# Reading a nanobody's interface with RelE

A tryptophan on a helix of the addiction module toxin RelE marks the site this nanobody faces, where helices meet a strand near the start of the target chain.

Target sequence: MTFNIDFDERAFKEWKNLDKTIRDQFKKKLRKLQHNPYTGATRLHGDLAGCFKIKLRASGFRLIYKVIDEEIVIWGIAVGKRERSNVYNIASERMR

Starting nanobody: QVQLVESGGGLVQPGGSLRLSCAASGFLFEFVNMNWVRQPPGKGLEWVSGIDAYRGTTTYADSVEGRFTIIRDNDKKMVYLQMTSLKTEDTAVYYCARYPRYGSLRGLKHEGQGTQVTVSS

Predicted complex (target, then binder):
Amino acid sequence: MTFNIDFDERAFKEWKNLDKTIRDQFKKKLRKLQHNPYTGATRLHGDLAGCFKIKLRASGFRLIYKVIDEEIVIWGIAVGKRERSNVYNIASERMR
Amino acid sequence: QVQLVESGGGLVQPGGSLRLSCAASGFLFEFVNMNWVRQPPGKGLEWVSGIDAYRGTTTYADSVEGRFTIIRDNDKKMVYLQMTSLKTEDTAVYYCARYPRYGSLRGLKHEGQGTQVTVSS
């Protein structure tokens, strides 16, 4: 069984705005998560407790997601850079 | 904004063939399982076929297995349903569907307008 990967509509807009190289790097990590969204996952805390992130260290990009087990979906909440905590703040606002 | 646009329906005789198409946009198509569902006249939605996003594994309802083939094209973001040996009971509006809410069985949903298939008696 593999998880679907789908995005909040606003997060998909951010995804489309990424350079192809950045999207390709995220896609490689997302393929691995489809088998087990928890293996090697980085949990978040505070306002984003229960969410996870994928980070691309060289570029500073993050993808914030949650796992909806009953729907068999990895749900992308926000995609962007960490700088000035923008992606984490954006994800927190979307989770309220 | 997710869009699924179905086409390729029509009027055919029993034993005939049709190929349905579904154009997808607005979501990460290559990572989403895709399905065909249909609504016969005066009835609710029924599942027809599915194809998974990871290995392309296909599944079919018993009533269509051996007659219908589901195909996906990730480059074109298309799903197809090749139908052969059509029967009058295949008459329905056909929809392609995502299953991000598959675990909710009453949550079978269509997002496009569908395409009418009519198999004349």

Every structure and binding change here is a computer prediction, not a measurement. Residues are numbered sequentially along each chain, not by an antibody scheme. Each trial makes one substitution in the template, the best binder so far.

Trial 1. Binder Phe31 forms a backbone-to-backbone hydrogen bond with target Ile5 and nestles among Ile5, Lys27, Leu30, Arg31 and Gln34. Would Phe31Asn hold the target more firmly? Prediction: no, far less firmly. No reliable bound arrangement emerges. A small polar amide probably cannot replace a ring lying against so much hydrocarbon.

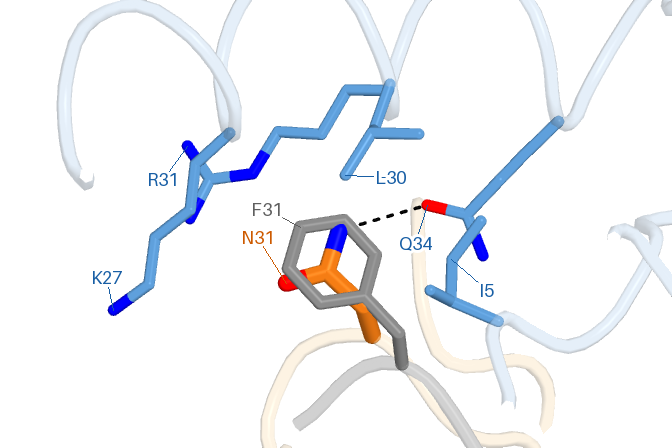
Phe31Asn, with the old side chain gray, the new one orange, and target Ile5, Lys27, Leu30, Arg31 and Gln34 blue. Dashes in these pictures mark polar contacts in a single prediction; the description keeps to bonds found in a majority of the models.

Trial 2. Binder Arg101 has no lasting contact with the target. Would Arg101Lys tighten or loosen the grip? Prediction: neither, likely. Lysine rests against target Ile72 without evident benefit, and the template keeps arginine.

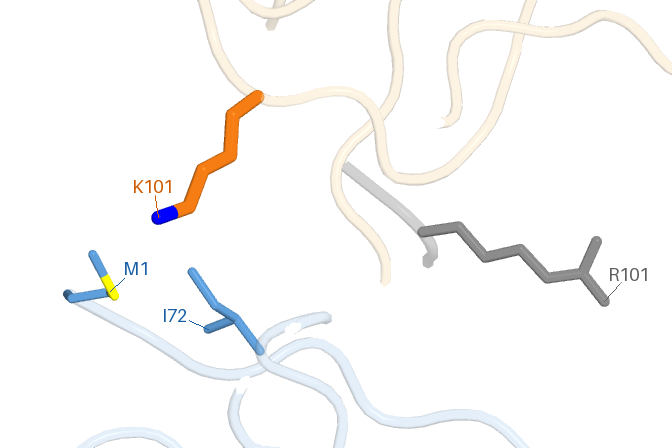
Arg101Lys with target Met1 and Ile72, the old binder overlaid on the new pose.

Trial 3. Phe31Gln replaces the binder ring between target Ile5 and the helix bearing Leu30. Should this variant bind worse than the template? Prediction: yes, far worse. The binder cannot be placed with confidence. Glutamine is longer than asparagine, but apparently no better at replacing a broad nonpolar face.

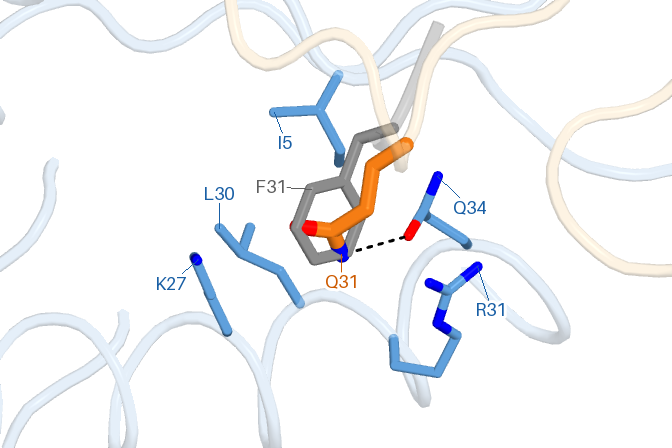
Phe31Gln with target Ile5, Lys27, Leu30, Arg31 and Gln34.

Trial 4. Binder Val32 only grazes target Asn4 and Ile5. Would Val32Ile make a stronger or weaker candidate? Prediction: stronger, it seems. Isoleucine lies against target Asp6, and binder Tyr54 gains contact with target Gln34. The extra carbon probably fills space beside the strand. Ile32 enters the template.

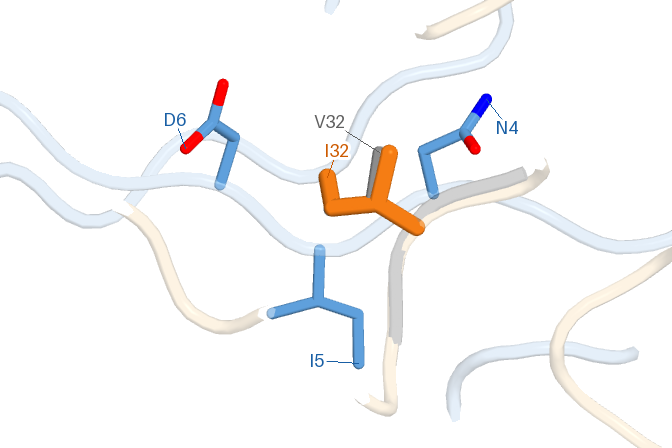
Val32Ile with target Asn4, Ile5 and Asp6.

Trial 5. The backbone of binder Ala53 hydrogen-bonds to target Arg31. Is it true that Ala53Ser binds more poorly? Prediction: no, it binds more strongly. Serine keeps that bond and adds one to target Gln34, which loses its contact with binder Tyr54. The new hydroxyl bond plausibly explains the gain, and Ser53 is carried forward.

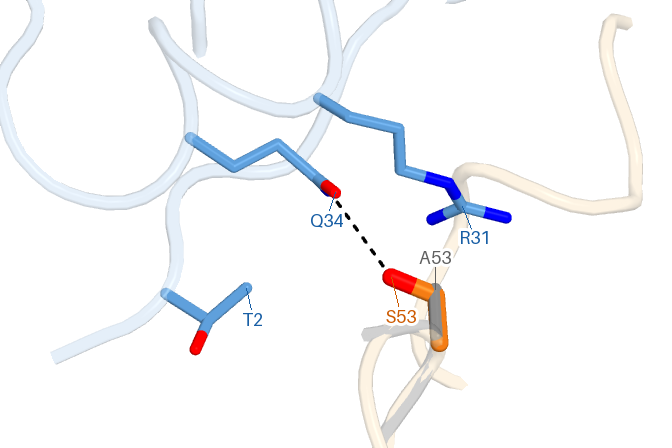
Ala53Ser with target Thr2, Arg31 and Gln34.

Trial 6. Binder Tyr102 makes no consistent target contact. With Tyr102Phe, would the binder hold on more firmly? Prediction: no, about as firmly as before. Phenylalanine finds no partner either, so the hydroxyl seems dispensable. The template is unchanged.

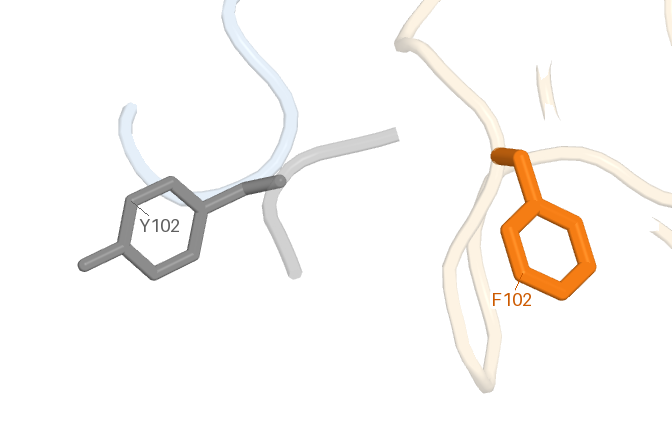
Tyr102Phe, the old binder overlaid on the new pose, with no target residue near enough to draw.

Trial 7. Phe31Tyr adds a hydroxyl to the binder ring beside target Ile5, Lys27 and Leu30. Would it tighten or loosen the grip? Prediction: loosen it. The ring keeps its contacts and gains a hydrogen bond to the Lys27 backbone, but binder Glu30 loses its packing against Lys27 and its backbone bond to target Arg31. Accommodating the hydroxyl may disturb this neighbor.

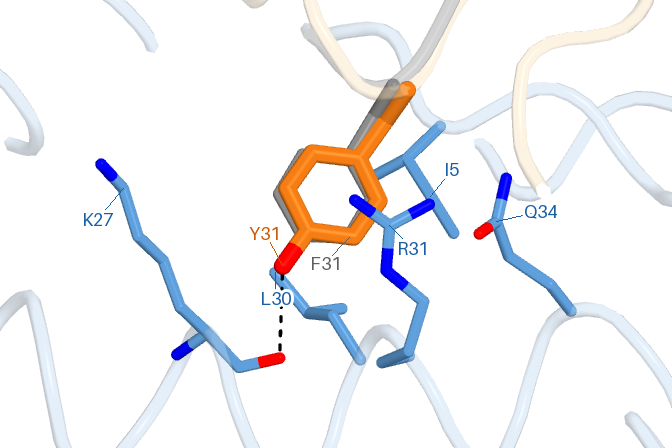
Phe31Tyr with target Ile5, Lys27, Leu30, Arg31 and Gln34.

Trial 8. Binder Ile32 leans on the negatively charged target Asp6. Should Ile32Lys bind worse than the template? Prediction: yes, far worse. Lysine touches target Asn4 and forms a salt bridge with Asp6, but binder Arg98 loses its own bridge there. Binder Tyr54 also loses packing against target His35, while binder Leu28 reaches target Phe12. The new charge probably competes for a partner already taken.

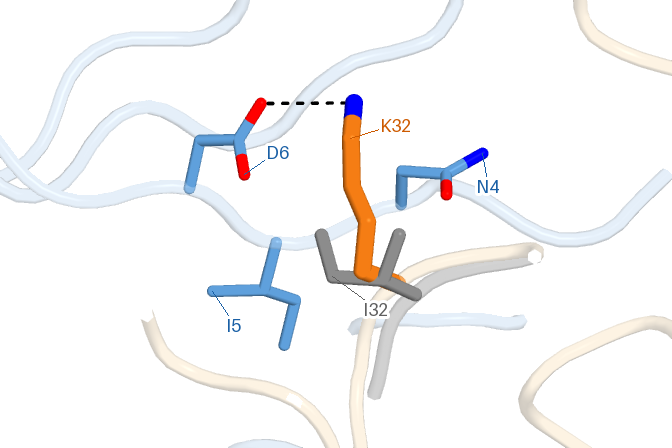
Ile32Lys with target Asn4, Ile5 and Asp6.

Trial 9. Binder Arg98 forms the template's salt bridge with target Asp6. Would Arg98Lys be a stronger or weaker candidate? Prediction: neither; it seems equivalent. Lysine preserves the bridge, suggesting that either positive side chain serves here. Arg98 stays.

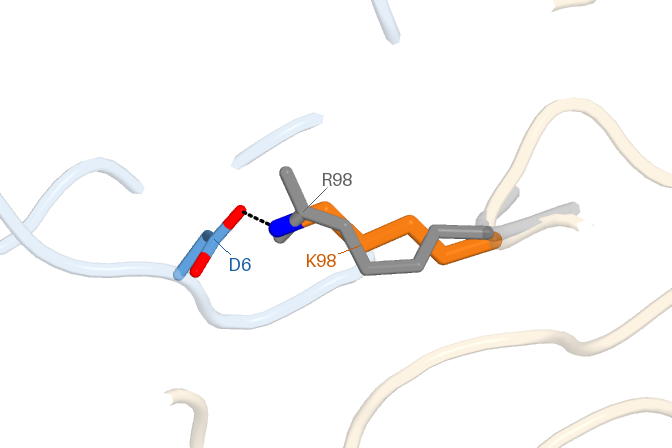
Arg98Lys with target Asp6.

Trial 10. Binder Asp52 just brushes target Thr2. Is it true that Asp52Asn binds more poorly? Prediction: yes, it does. Asparagine removes a negative charge but brushes Thr2 just as lightly, so the contacts do not explain the loss.

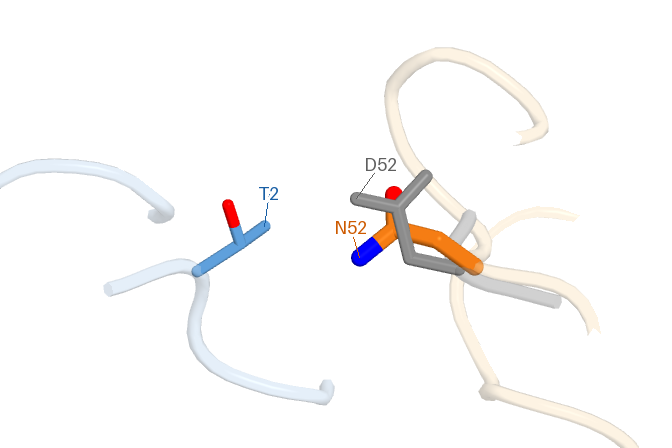
Asp52Asn with target Thr2.

Trial 11. Binder Asn33 sits against target Asn4 and hydrogen-bonds to it through its own backbone. Would Asn33Ser hold on more firmly? Prediction: no, about as firmly. Serine keeps the backbone bond and trades packing for another hydrogen bond to Asn4, while binder Leu28 meets target Ile5. Either small polar residue seems to fit, and Asn33 remains.

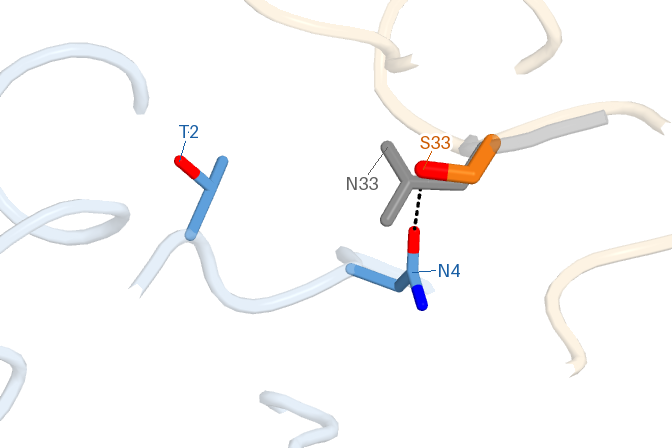
Asn33Ser with target Thr2 and Asn4.

Trial 12. Phe31Val puts a short, branched side chain where the binder's ring spans target Ile5 and the adjacent helix. Would the grip tighten or loosen? Prediction: loosen, greatly. Valine retains target Ile5 and Gln34 but misses Lys27, Leu30 and Arg31, and binder Glu30 loses its Lys27 packing and Arg31 salt bridge. A new backbone bond to Gln34 and contact between binder Tyr99 and target Asp6 do not compensate. Nonpolar character without reach seems insufficient.

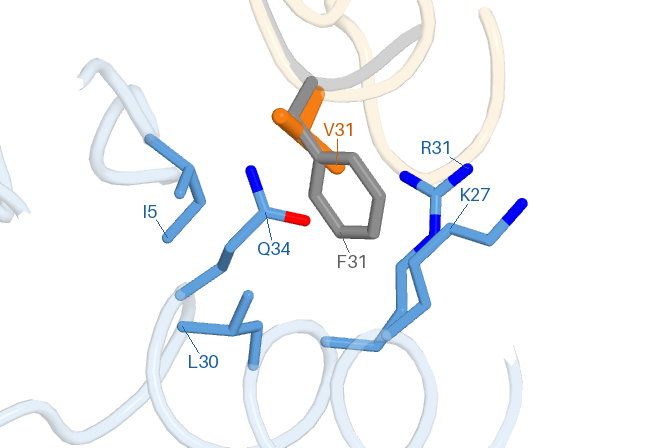
Phe31Val with target Ile5, Lys27, Leu30, Arg31 and Gln34.

Trial 13. Tyr102Asn removes a binder ring that has no regular partner on the target. Should this variant bind worse? Prediction: no, about the same. Asparagine is equally unengaged, suggesting that this position contributes little. The template keeps Tyr102.

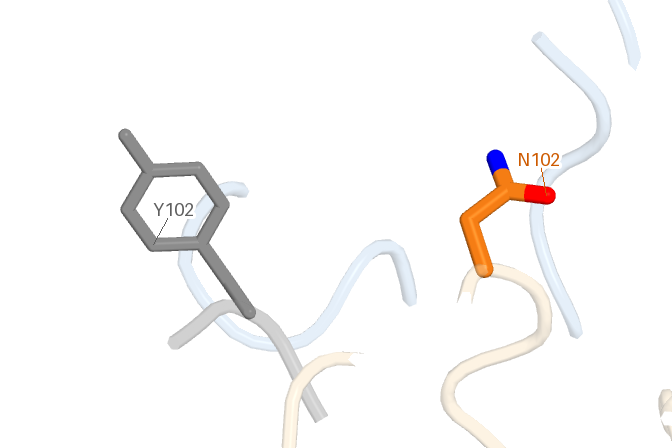
Tyr102Asn, the old binder overlaid on the new pose, with no target residue near enough to draw.

Trial 14. Ile32Thr shortens the binder side chain touching target Asp6 and adds a hydroxyl. Is this a stronger or weaker candidate? Prediction: weaker, it seems. Threonine leaves Asp6 and only skims target Asn4 and Ile5. Binder Leu28, Phe31 and Leu105 gain contacts with target Phe12, Gln34 and Glu70, respectively, but the lost packing apparently matters more.

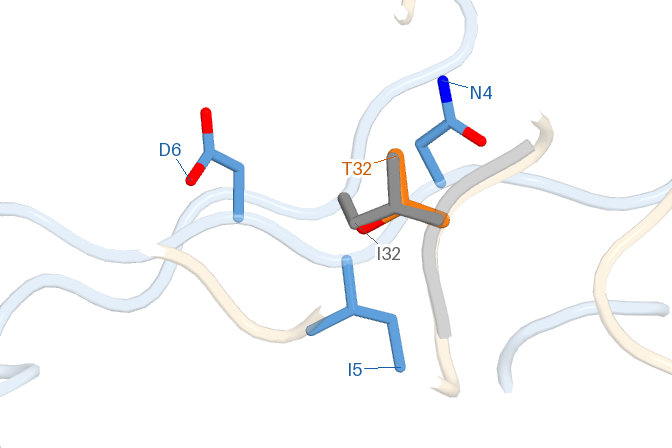
Ile32Thr with target Asn4, Ile5 and Asp6.

Trial 15. Ile32Val restores the starting residue where the binder now meets target Asp6. Is it true that this binds more poorly? Prediction: yes. Valine loses Asp6 and scarcely reaches target Asn4 and Ile5. Since valine and threonine both fall short, length probably matters here.

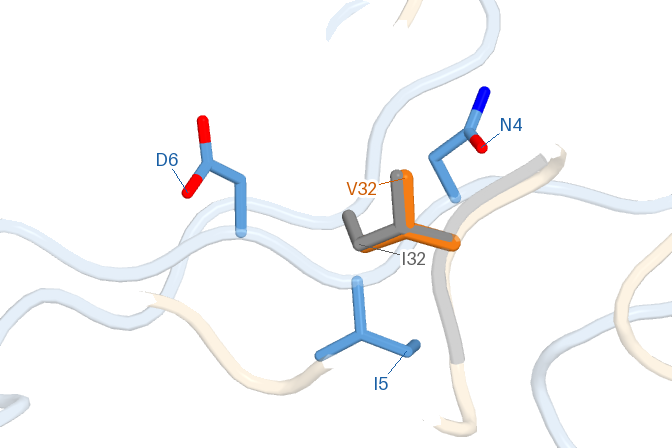
Ile32Val with target Asn4, Ile5 and Asp6.

Trial 16. With Ile32 and Ser53 in the template, binder Phe31 still lies between target Ile5 and the helix. Would Phe31Gln now hold on more firmly? Prediction: no, far less firmly. Again no dependable complex emerges, suggesting that the gains elsewhere cannot replace the ring.

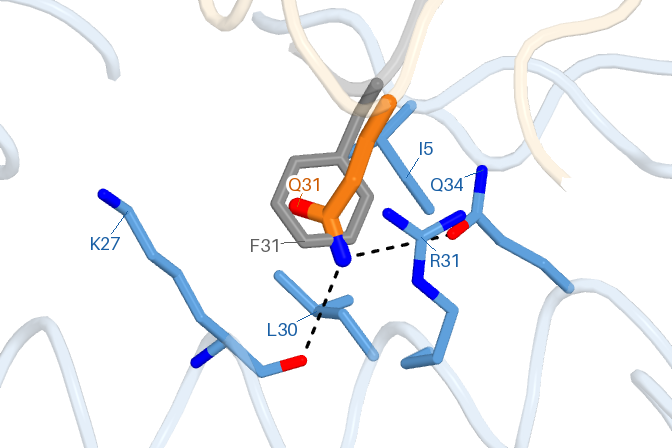
Phe31Gln with target Ile5, Lys27, Leu30, Arg31 and Gln34.

Trial 17. Binder Tyr54 contacts target Thr2, Arg31 and His35, and hydrogen-bonds to His35. Would Tyr54Leu tighten or loosen the grip? Prediction: tighten it. Leucine still touches Thr2 and His35, giving up Arg31 and the hydrogen bond, while the backbone of binder Phe31 gains a bond to target Gln34. A smaller nonpolar side chain may let the binder settle better. Leu54 joins the template.

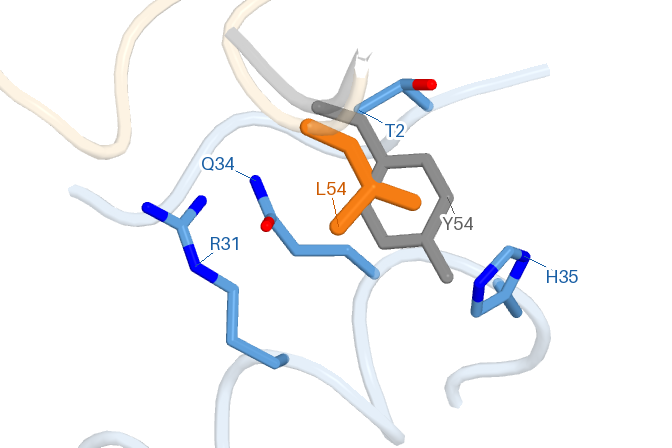
Tyr54Leu with target Thr2, Arg31, Gln34 and His35.

Trial 18. Binder Asn33 now hydrogen-bonds to the backbone of target Thr2, and both touches and hydrogen-bonds to target Asn4. Should Asn33Tyr bind worse? Prediction: yes, worse than the template. Tyrosine keeps only its backbone bond to Asn4. Binder Phe31 and Asp52 lose bonds to target Gln34 and Thr2, respectively, though binder Leu28 gains target Phe12. The ring is probably too bulky for this polar network.

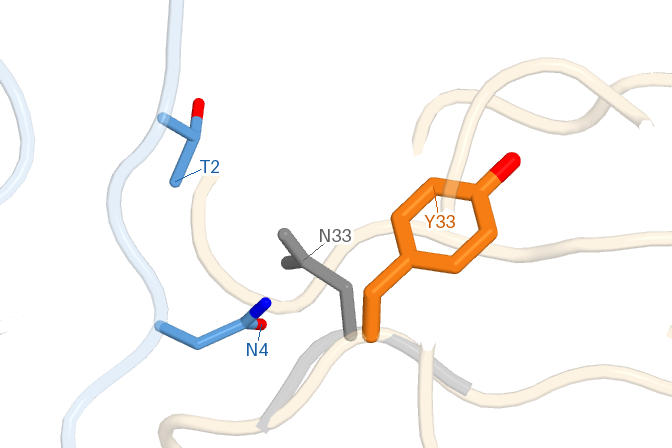
Asn33Tyr with target Thr2 and Asn4.

Trial 19. Binder Phe31 retains its contacts with target Ile5 and the helix, now including the backbone bond to Gln34. Would Phe31Asn make this template a stronger or weaker candidate? Prediction: much weaker, it seems. Asparagine keeps both backbone bonds and adds a hydrogen bond to Gln34, but loses target Lys27, Leu30 and Arg31. Binder Glu30 also loses its Lys27 packing and Arg31 salt bridge. Hydrogen bonding apparently cannot make up for the ring's packing.

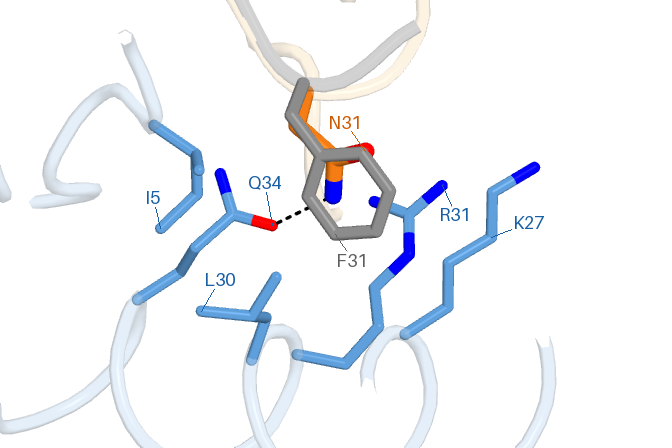
Phe31Asn with target Ile5, Lys27, Leu30, Arg31 and Gln34.

The best design overall carries Val32Ile, Ala53Ser and Tyr54Leu. Its interface is modelled with confidence, and it is predicted to bind far better than the starting nanobody.

Final sequence: QVQLVESGGGLVQPGGSLRLSCAASGFLFEFINMNWVRQPPGKGLEWVSGIDSLRGTTTYADSVEGRFTIIRDNDKKMVYLQMTSLKTEDTAVYYCARYPRYGSLRGLKHEGQGTQVTVSS

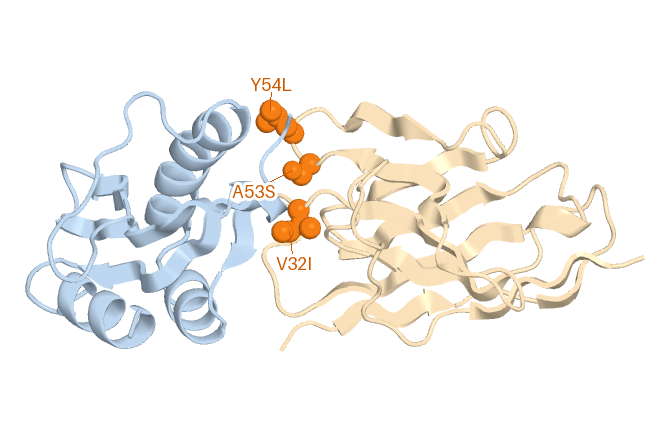
The final complex, target pale blue and binder pale orange, with side chains that differ from the start as orange spheres.

Against RelE, the predictions favor a binder anchored by Phe31, its backbone paired with target Ile5 and its ring against the helix. Beside it, binder Leu28 covers target Phe7 and Trp15, and binder Glu30 forms salt bridges with target Lys27 and Arg31, though no trial varies either.

Along the target's strand, they favor isoleucine at binder position 32, a small polar residue at 33, and a positive charge at 98 for target Asp6. Near target Thr2, Gln34 and His35, they favor aspartate at binder position 52, serine's hydroxyl at 53 and leucine over tyrosine at 54. Binder positions 101 and 102 tolerate the substitutions tried. The predictions argue against shrinking the anchor or adding polarity to it, shortening position 32 or giving it a competing positive charge, and crowding position 33.